The starting design is a nanobody modelled against a response regulatory domain-containing protein from a Verrucomicrobiota bacterium. The structures and binding outcomes described here are all predictions, with no laboratory measurement behind them.

Target: MSDHILVVDDEAPTRELLSIYFKRRGCTVSTASTGADALRLVNELPIHLVILDINLGEKASGLDLLEPIKKSRPNVPIILFSGIGLDEKTLQEARQKGAVGYLNKTQPLDQMWAEVQRALHV

Starting nanobody: QVQLQESGGGLVQAGGSLRLSCVASGRTSGMIITVWFRQAPGKERKFVAAIQRDTTVYAESVKGRFTISRDNAKNTVHLQMNSLKPEDTAVYYCHSDFRYDTGSYWGKGTQVTVSS

The predicted pose of the binder on its target:
Amino acid sequence: MSDHILVVDDEAPTRELLSIYFKRRGCTVSTASTGADALRLVNELPIHLVILDINLGEKASGLDLLEPIKKSRPNVPIILFSGIGLDEKTLQEARQKGAVGYLNKTQPLDQMWAEVQRALHV
Amino acid sequence: QVQLQESGGGLVQAGGSLRLSCVASGRTSGMIITVWFRQAPGKERKFVAAIQRDTTVYAESVKGRFTISRDNAKNTVHLQMNSLKPEDTAVYYCHSDFRYDTGSYWGKGTQVTVSS
Repeated sequence: MSDHILVVDDEAPTRELLSIYFKRRGCTVSTASTGADALRLVNELPIHLVILDINLGEKASGLDLLEPIKKSRPNVPIILFSGIGLDEKTLQEARQKGAVGYLNKTQPLDQMWAEVQRALHV
Repeated sequence: QVQLQESGGGLVQAGGSLRLSCVASGRTSGMIITVWFRQAPGKERKFVAAIQRDTTVYAESVKGRFTISRDNAKNTVHLQMNSLKPEDTAVYYCHSDFRYDTGSYWGKGTQVTVSS
């Protein structure tokens, strides 16, 4: 069975890029553009890993989804994804809320893949 | 502020080639992820190709015919379209995000029409 990744990002171009890339790496990929859809999919599907964009639109933050997702699926790793650097205080908050990793949009996609593989049970 | 401008569209016979350009201008910190989409009349906007650093990704329907590339010196991403087919007819849009900018930016589109 392939690993099932949930990509949570309100921007369609990034969401589609990551979806196609991880599918070609052999994963099953589901996508969500809102926090509500992300929580629904985590509960409904056999998600093995969540990639979670911190910026989910004008008034939404991915940081606020860490605790609800971990409450619903404590054993599913969550990797944060952002286009801006995070200060140490924010990184500590993310770790305390259950994030296991962080990806910057400027990183090579191969490095993003390596982080996903590290977080997965393979 | 940041603006994206597509160019290079037009009318071409099937089997022909076109080269699209997406040029970023304004106070940009550099393109990170640039994606080409296309939209045929009455249809949803569909992914065509993307580039992030040295990694390129293509929709299956264009793989082997289209090539995306980046010219960092000119803040430009190109889409070379070869072996064009009538089903490639669409308005082509580029989208890009930028380093240290939380906004996302779309161009206004360029029409590609492939006649049989």

With each chain numbered sequentially, not by an antibody scheme, the binder's framework and nearby CDR residues cover a target helix bearing Pro13, Glu16, Leu17, Ile20 and Arg24. CDR2 lies along the target's stretch from Lys105 to Leu109, while CDR3 reaches target Glu11, Ile84, Lys105 and Thr106. Each round is compared with the best design so far, called the parent sequence.

Q: In CDR1, Ile32 rests against target Lys105 and Thr106. What comes of swapping isoleucine 32 to threonine?

A: The predicted effect is strongly negative, and no reliable binding arrangement emerges. Smaller, more polar threonine probably covers this loop less well.

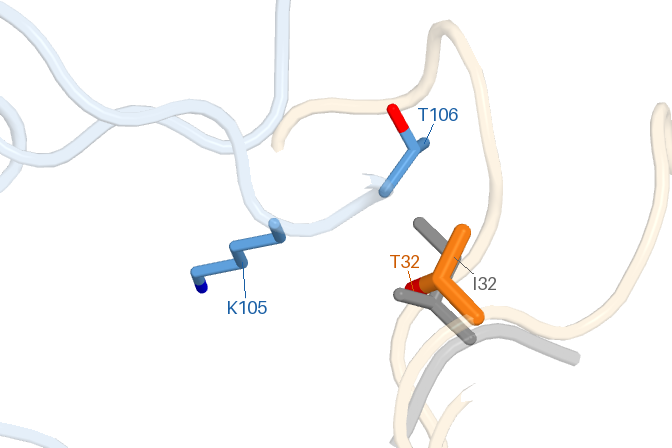
Isoleucine 32 to threonine beside target Lys105 and Thr106, with the old side chain gray, the new one orange and target residues blue. These views use one predicted model apiece and draw its polar contacts as dashes; the text counts only contacts that most of the models share.

Q: Binder Val35 touches target Pro13, Arg53 meets target Pro108 and hydrogen-bonds to the Thr106 backbone, and Val57 lies on target Leu17 and Ile20. What about valine 35 to threonine, arginine 53 to glutamine and valine 57 to tyrosine?

A: Together they are expected to hurt badly. The binder cannot be placed with confidence, and no single swap can be blamed.

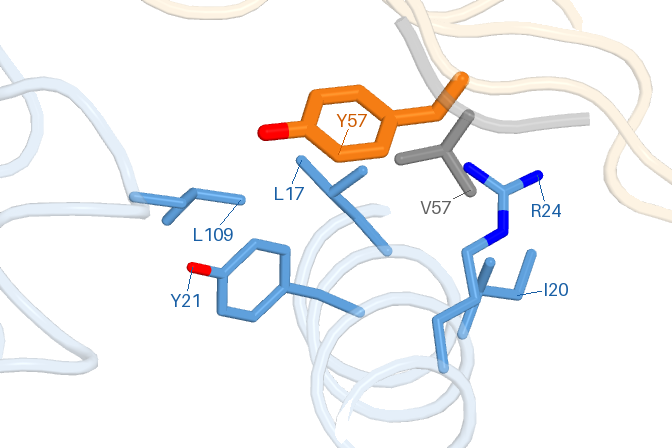
Valine 57 to tyrosine near target Leu17, Ile20 and Tyr21.

Q: In CDR2, Gln52 hydrogen-bonds to the backbone of target Lys105 and Gln107 and touches Leu109. How does glutamine 52 to glutamate fare?

A: It is predicted to be very damaging, leaving no dependable model of the complex. Glutamate keeps the shape but adds a charge and cannot donate hydrogen bonds, which likely suits backbone carbonyls poorly.

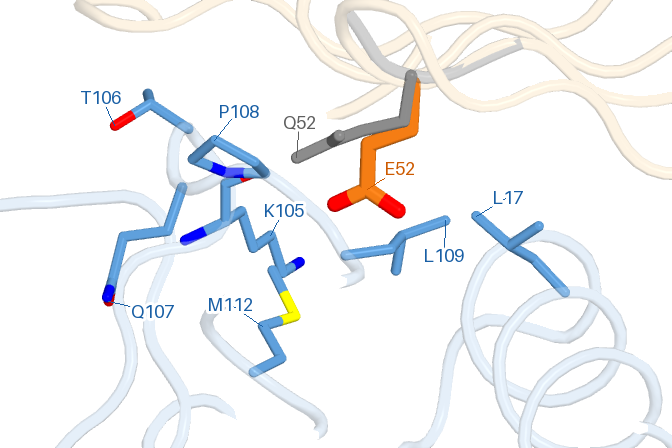
Glutamine 52 to glutamate, overlaid on the parent's pose near target Lys105, Gln107 and Leu109.

Q: Against that same stretch of target backbone, what does glutamine 52 to isoleucine do?

A: This variant is expected to be a far weaker binder, with no convincing placement. Isoleucine is uncharged, so the common problem is probably loss of the amide.

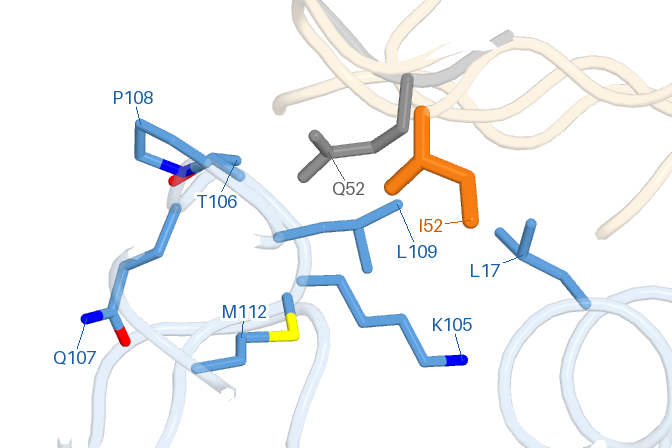
Glutamine 52 to isoleucine, overlaid on the parent's pose near target Lys105, Gln107 and Leu109.

Q: Thr55 in CDR2 leans on target Leu109. What follows from threonine 55 to glutamine?

A: The swap is predicted to impair binding. Gln55 touches target Pro108 and Leu109 and hydrogen-bonds to the Leu109 and Asp110 backbone and the Asp110 side chain, but binder Gln52 loses its packing against Leu109. The new bonds may not repay the cost of shedding water.

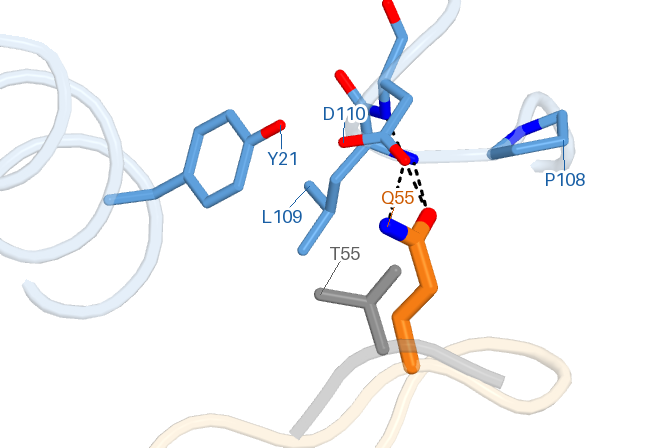
Threonine 55 to glutamine near target Pro108, Leu109 and Asp110.

Q: Asp97 in CDR3 forms a salt bridge with target Lys105. What is the effect of aspartate 97 to alanine?

A: It is expected to hurt greatly, and the binder's position becomes uncertain. A likely reason is that alanine cannot pair with any nearby target charge.

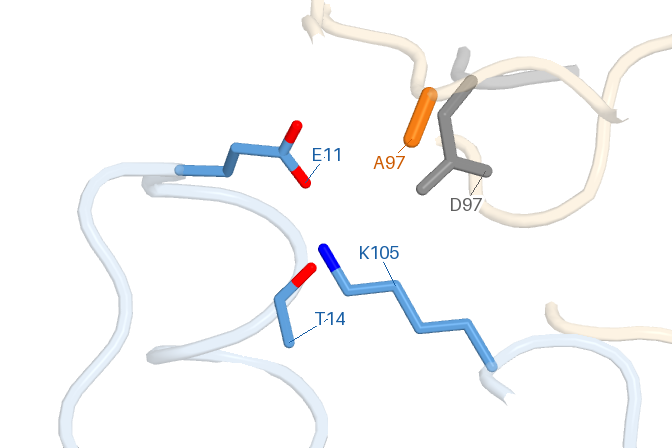
Aspartate 97 to alanine near target Glu11, Thr14 and Lys105.

Q: His95 in CDR3 sits against target Pro13. How does histidine 95 to arginine turn out?

A: The predicted effect is sharply negative, with no trustworthy fit. A compact ring plausibly suits the proline better than a long, charged chain does.

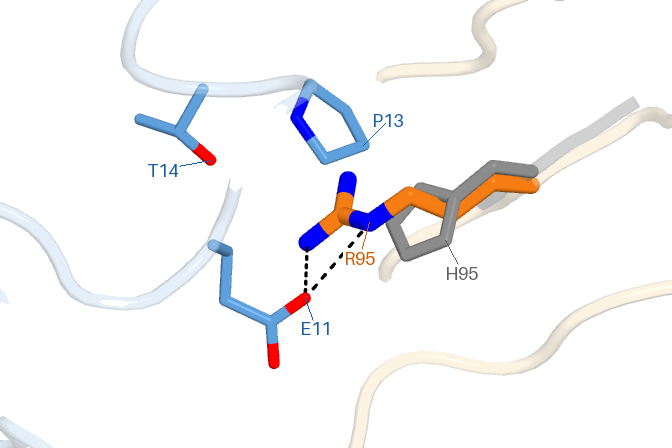
Histidine 95 to arginine near target Glu11, Pro13 and Thr14.

Q: Tyr100 in CDR3 grazes target Gly83 and Ile84. What happens with tyrosine 100 to asparagine?

A: The swap is predicted to be tolerated, without a gain, and is not kept. Asn100 makes no lasting contact, suggesting that the ring contributes little.

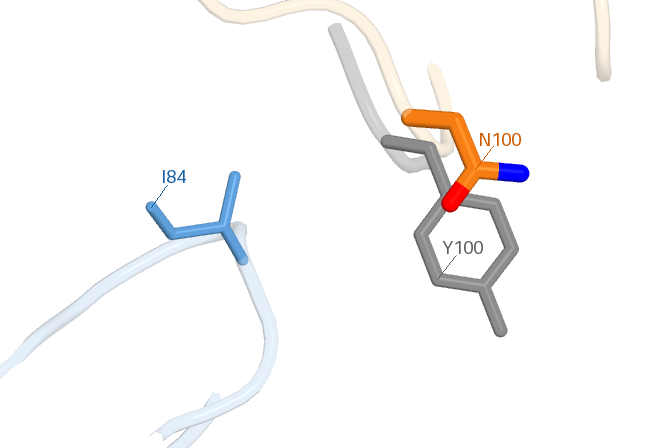
Tyrosine 100 to asparagine near target Ile84.

Q: Binder Ile33 touches target Leu17, Arg53 meets target Thr106 and Pro108, and Arg99 rests on that same threonine. What about isoleucine 33 to phenylalanine, arginine 53 to threonine and arginine 99 to tyrosine?

A: The set is predicted to impair binding severely, and no clear complex emerges. Phenylalanine may crowd the helix, though its effect is not isolated.

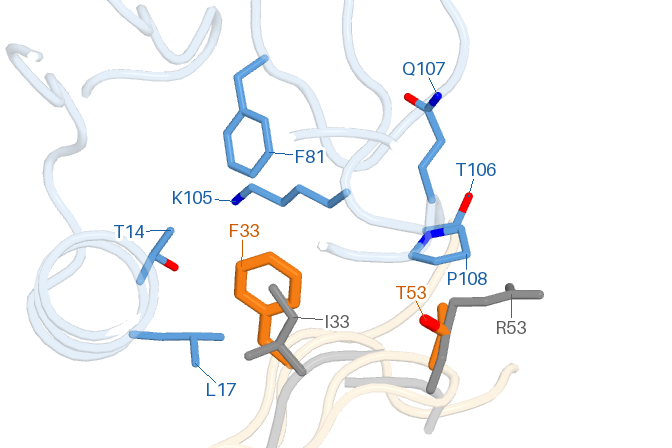
Isoleucine 33 to phenylalanine and arginine 53 to threonine near target Leu17, Thr106 and Pro108.

Q: Binder Ala50 brushes target Leu17, Tyr58 hydrogen-bonds through its backbone to target Arg24, and Thr102 touches target Ile84. How do alanine 50 to isoleucine, tyrosine 58 to phenylalanine and threonine 102 to aspartate fare?

A: A much weaker binder is expected. Without a reliable placement, added bulk near Leu17 and a charge beside nonpolar Ile84 are only possible causes.

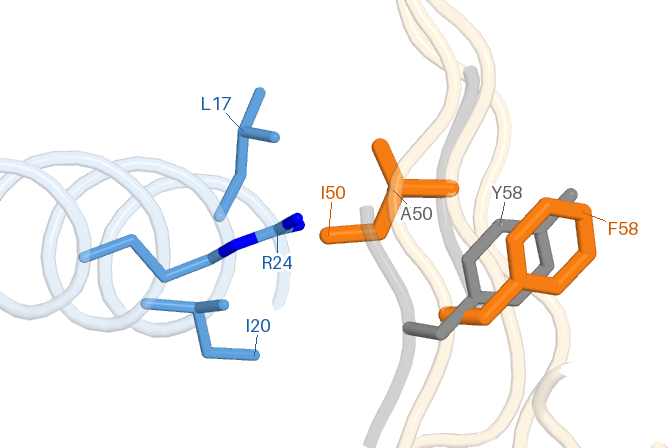
Alanine 50 to isoleucine and tyrosine 58 to phenylalanine near target Leu17, Ile20 and Arg24.

Q: Binder Ala50 and Tyr100 skim target Leu17 and Ile84 respectively, while Ser104 hydrogen-bonds to target Glu11. What comes of alanine 50 to proline, tyrosine 100 to glutamate and serine 104 to valine?

A: The combination is predicted to be highly damaging and leaves the pose unresolved. Proline might distort the binder's backbone, and valine lacks serine's hydroxyl, but the causes cannot be separated.

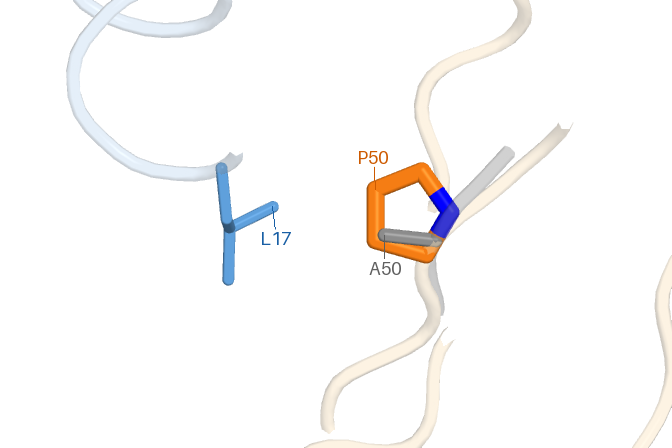
Alanine 50 to proline near target Leu17.

Q: Binder Arg53 and Arg99 both contact target Thr106, and Asp101 just reaches target Ile84. What about arginine 53 to tyrosine, arginine 99 to lysine and aspartate 101 to isoleucine?

A: The predicted effect is neutral, so the parent sequence stays. Tyr53 keeps the bond to the Thr106 backbone and adds packing there, Lys99 has no stable contact, and Ile101 remains peripheral. Small gains and losses may cancel.

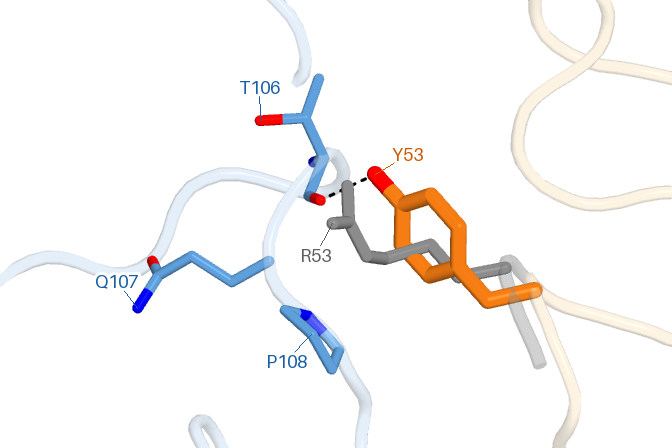
Arginine 53 to tyrosine near target Thr106, Gln107 and Pro108.

Q: Ala59 in CDR2 lightly touches target Arg24. What does alanine 59 to phenylalanine do?

A: Predicted binding is essentially unchanged, and the swap is dropped. The ring finds no steady partner, probably because it lies outside the interface.

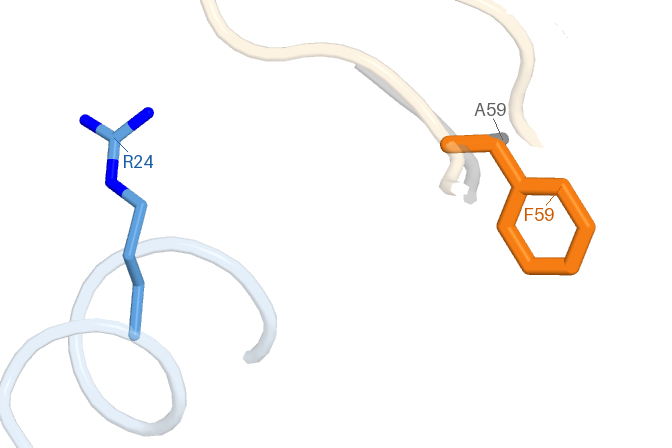
Alanine 59 to phenylalanine near target Arg24.

Q: Binder Val57 lies on target Leu17 and Ile20, while Arg53 and Arg99 meet target Thr106. How do arginine 53 to tyrosine, valine 57 to leucine and arginine 99 to leucine turn out?

A: They are predicted to improve binding, and all enter the parent sequence. Leu57 reaches target Tyr21 as well, Tyr53 lies against target Thr106 and Pro108, and Leu99 only grazes Thr106. Binder Ser104 loses its bond to target Glu11. Since Tyr53 also appears in a neutral round, leucine's longer reach at 57 is a plausible contributor, though not a proven one.

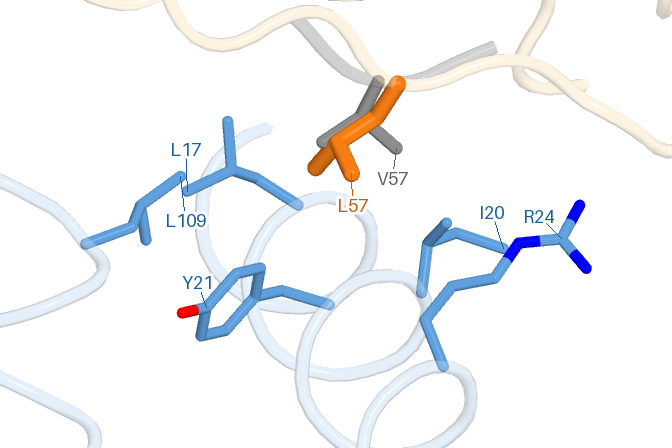
Valine 57 to leucine near target Leu17, Ile20 and Tyr21.

Q: Binder Asp97 now lies against target Lys105 as well as forming their salt bridge. What follows from aspartate 97 to arginine?

A: The swap is expected to help and is carried forward. Arg97 forms a salt bridge with target Glu11 and still touches Lys105 despite the like charge, while binder Ser104 regains its bond to Glu11. Engaging Glu11 seems to outweigh both the repulsion and losses elsewhere, including binder Gln52's bond to the Lys105 backbone. Unlike alanine, either charged residue finds a partner here.

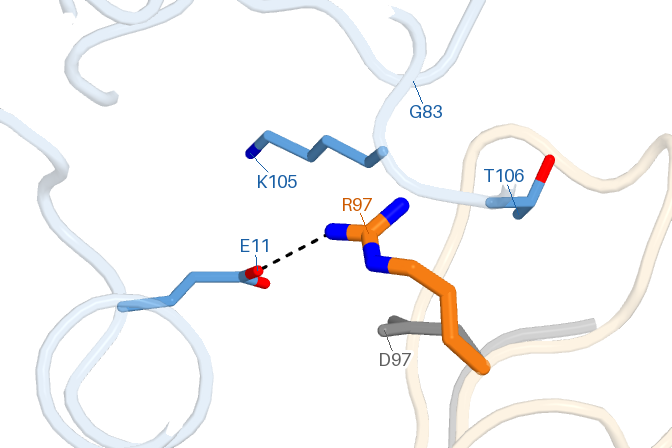
Aspartate 97 to arginine near target Glu11 and Lys105.

Q: Binder Ile33 now only brushes target Leu17, Lys105 and Thr106, Gln52 bonds to the backbone of target Gln107 and Leu109, and Thr55 touches that leucine. What about isoleucine 33 to threonine, glutamine 52 to asparagine and threonine 55 to isoleucine?

A: The predicted effect is positive, and all three join the parent sequence. Ile55 spreads across target Tyr21, Leu109 and Asp110, Asn52 keeps the bond to the Leu109 backbone, and Thr33 stays marginal. Wider nonpolar coverage with a preserved amide may explain the gain, but the credit belongs to the set.

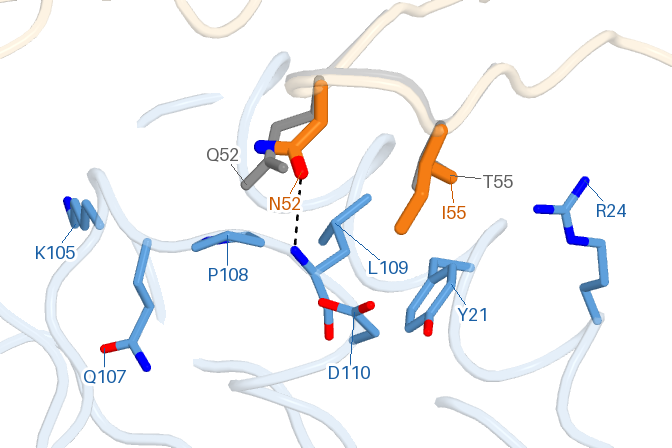
Glutamine 52 to asparagine and threonine 55 to isoleucine near target Tyr21, Leu109 and Asp110.

Q: Binder Thr33 and Val35 skim the target helix at Leu17, while Tyr53 covers target Thr106 to Pro108 and bonds to the backbone. What happens with threonine 33 to phenylalanine, valine 35 to phenylalanine and tyrosine 53 to isoleucine?

A: They are expected to hurt severely, with no credible complex. The new rings may not fit against the helix, and isoleucine may cover the loop less well than tyrosine.

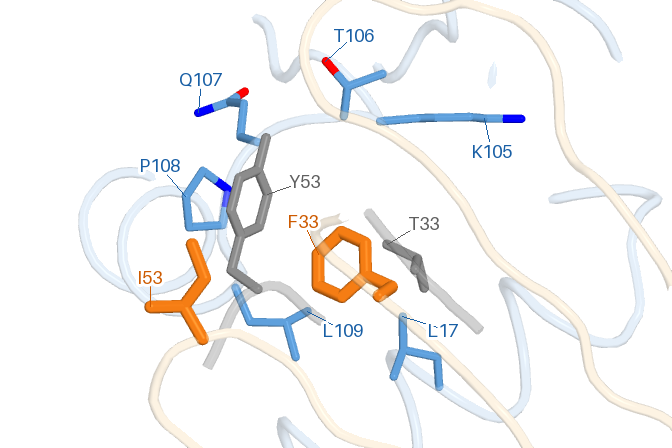
Threonine 33 to phenylalanine and tyrosine 53 to isoleucine near target Leu17, Thr106 and Pro108.

Q: Binder Ile55 contacts target Tyr21, Leu109 and Asp110, Asp101 grazes target Gly83 and Thr106, and Ser104 bonds to target Glu11. How do isoleucine 55 to lysine, aspartate 101 to glutamate and serine 104 to proline fare?

A: This variant is expected to be a weaker binder. Lys55 gains a salt bridge with Asp110, but Pro104 touches Glu11 without a hydrogen bond and Glu101 has no steady contact. Binder Thr56 and Leu57 also lose their hold on target Arg24 and Ile20 respectively. These losses probably outweigh the new charge pair.

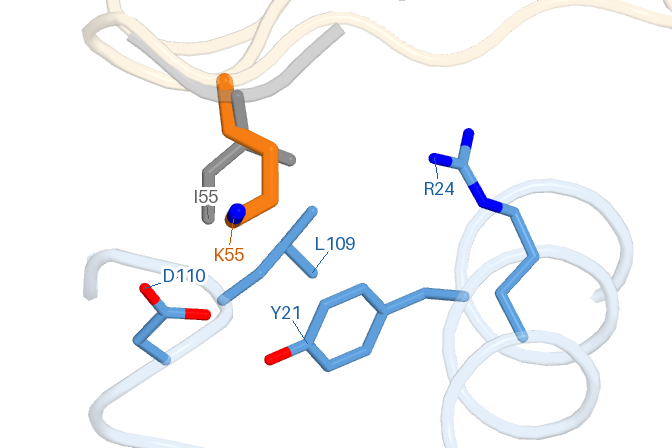
Isoleucine 55 to lysine near target Tyr21, Leu109 and Asp110.

The best design overall carries Thr33, Asn52, Tyr53, Ile55, Leu57, Arg97 and Leu99. It has a confidently modelled interface and is expected to be a far stronger binder than the start.

Final nanobody: QVQLQESGGGLVQAGGSLRLSCVASGRTSGMITTVWFRQAPGKERKFVAAINYDITLYAESVKGRFTISRDNAKNTVHLQMNSLKPEDTAVYYCHSRFLYDTGSYWGKGTQVTVSS

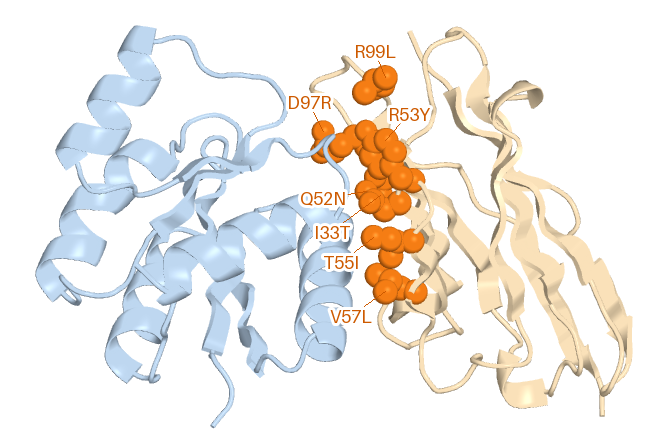
The final complex, with the target pale blue, the binder pale orange and side chains that differ from the start as orange spheres.

Against this target, the predictions favor a CDR2 that combines backbone hydrogen bonds with nonpolar packing. That means an amide at binder position 52, tyrosine or arginine at 53 beside target Thr106, and aliphatic side chains such as Ile55 and Leu57 over target Ile20, Tyr21 and Leu109. They also favor Arg97 and Ser104 facing target Glu11, Ile32 on target Thr106, and His95 on target Pro13. The framework aromatics Phe37, Phe47 and Trp106 cover the target helix, though no round tests them. Binder positions 59 and 100 appear to contribute little.

The predictions argue against losing the amide at 52, and against threonine at 32, glutamine at 55, arginine at 95 or alanine at 97. Less certainly, because the evidence comes from combined swaps, they also disfavor phenylalanine at 33 and replacing Val35, Ala50 or Ser104. An extra polar contact with target Asp110 is not in itself enough to improve predicted binding.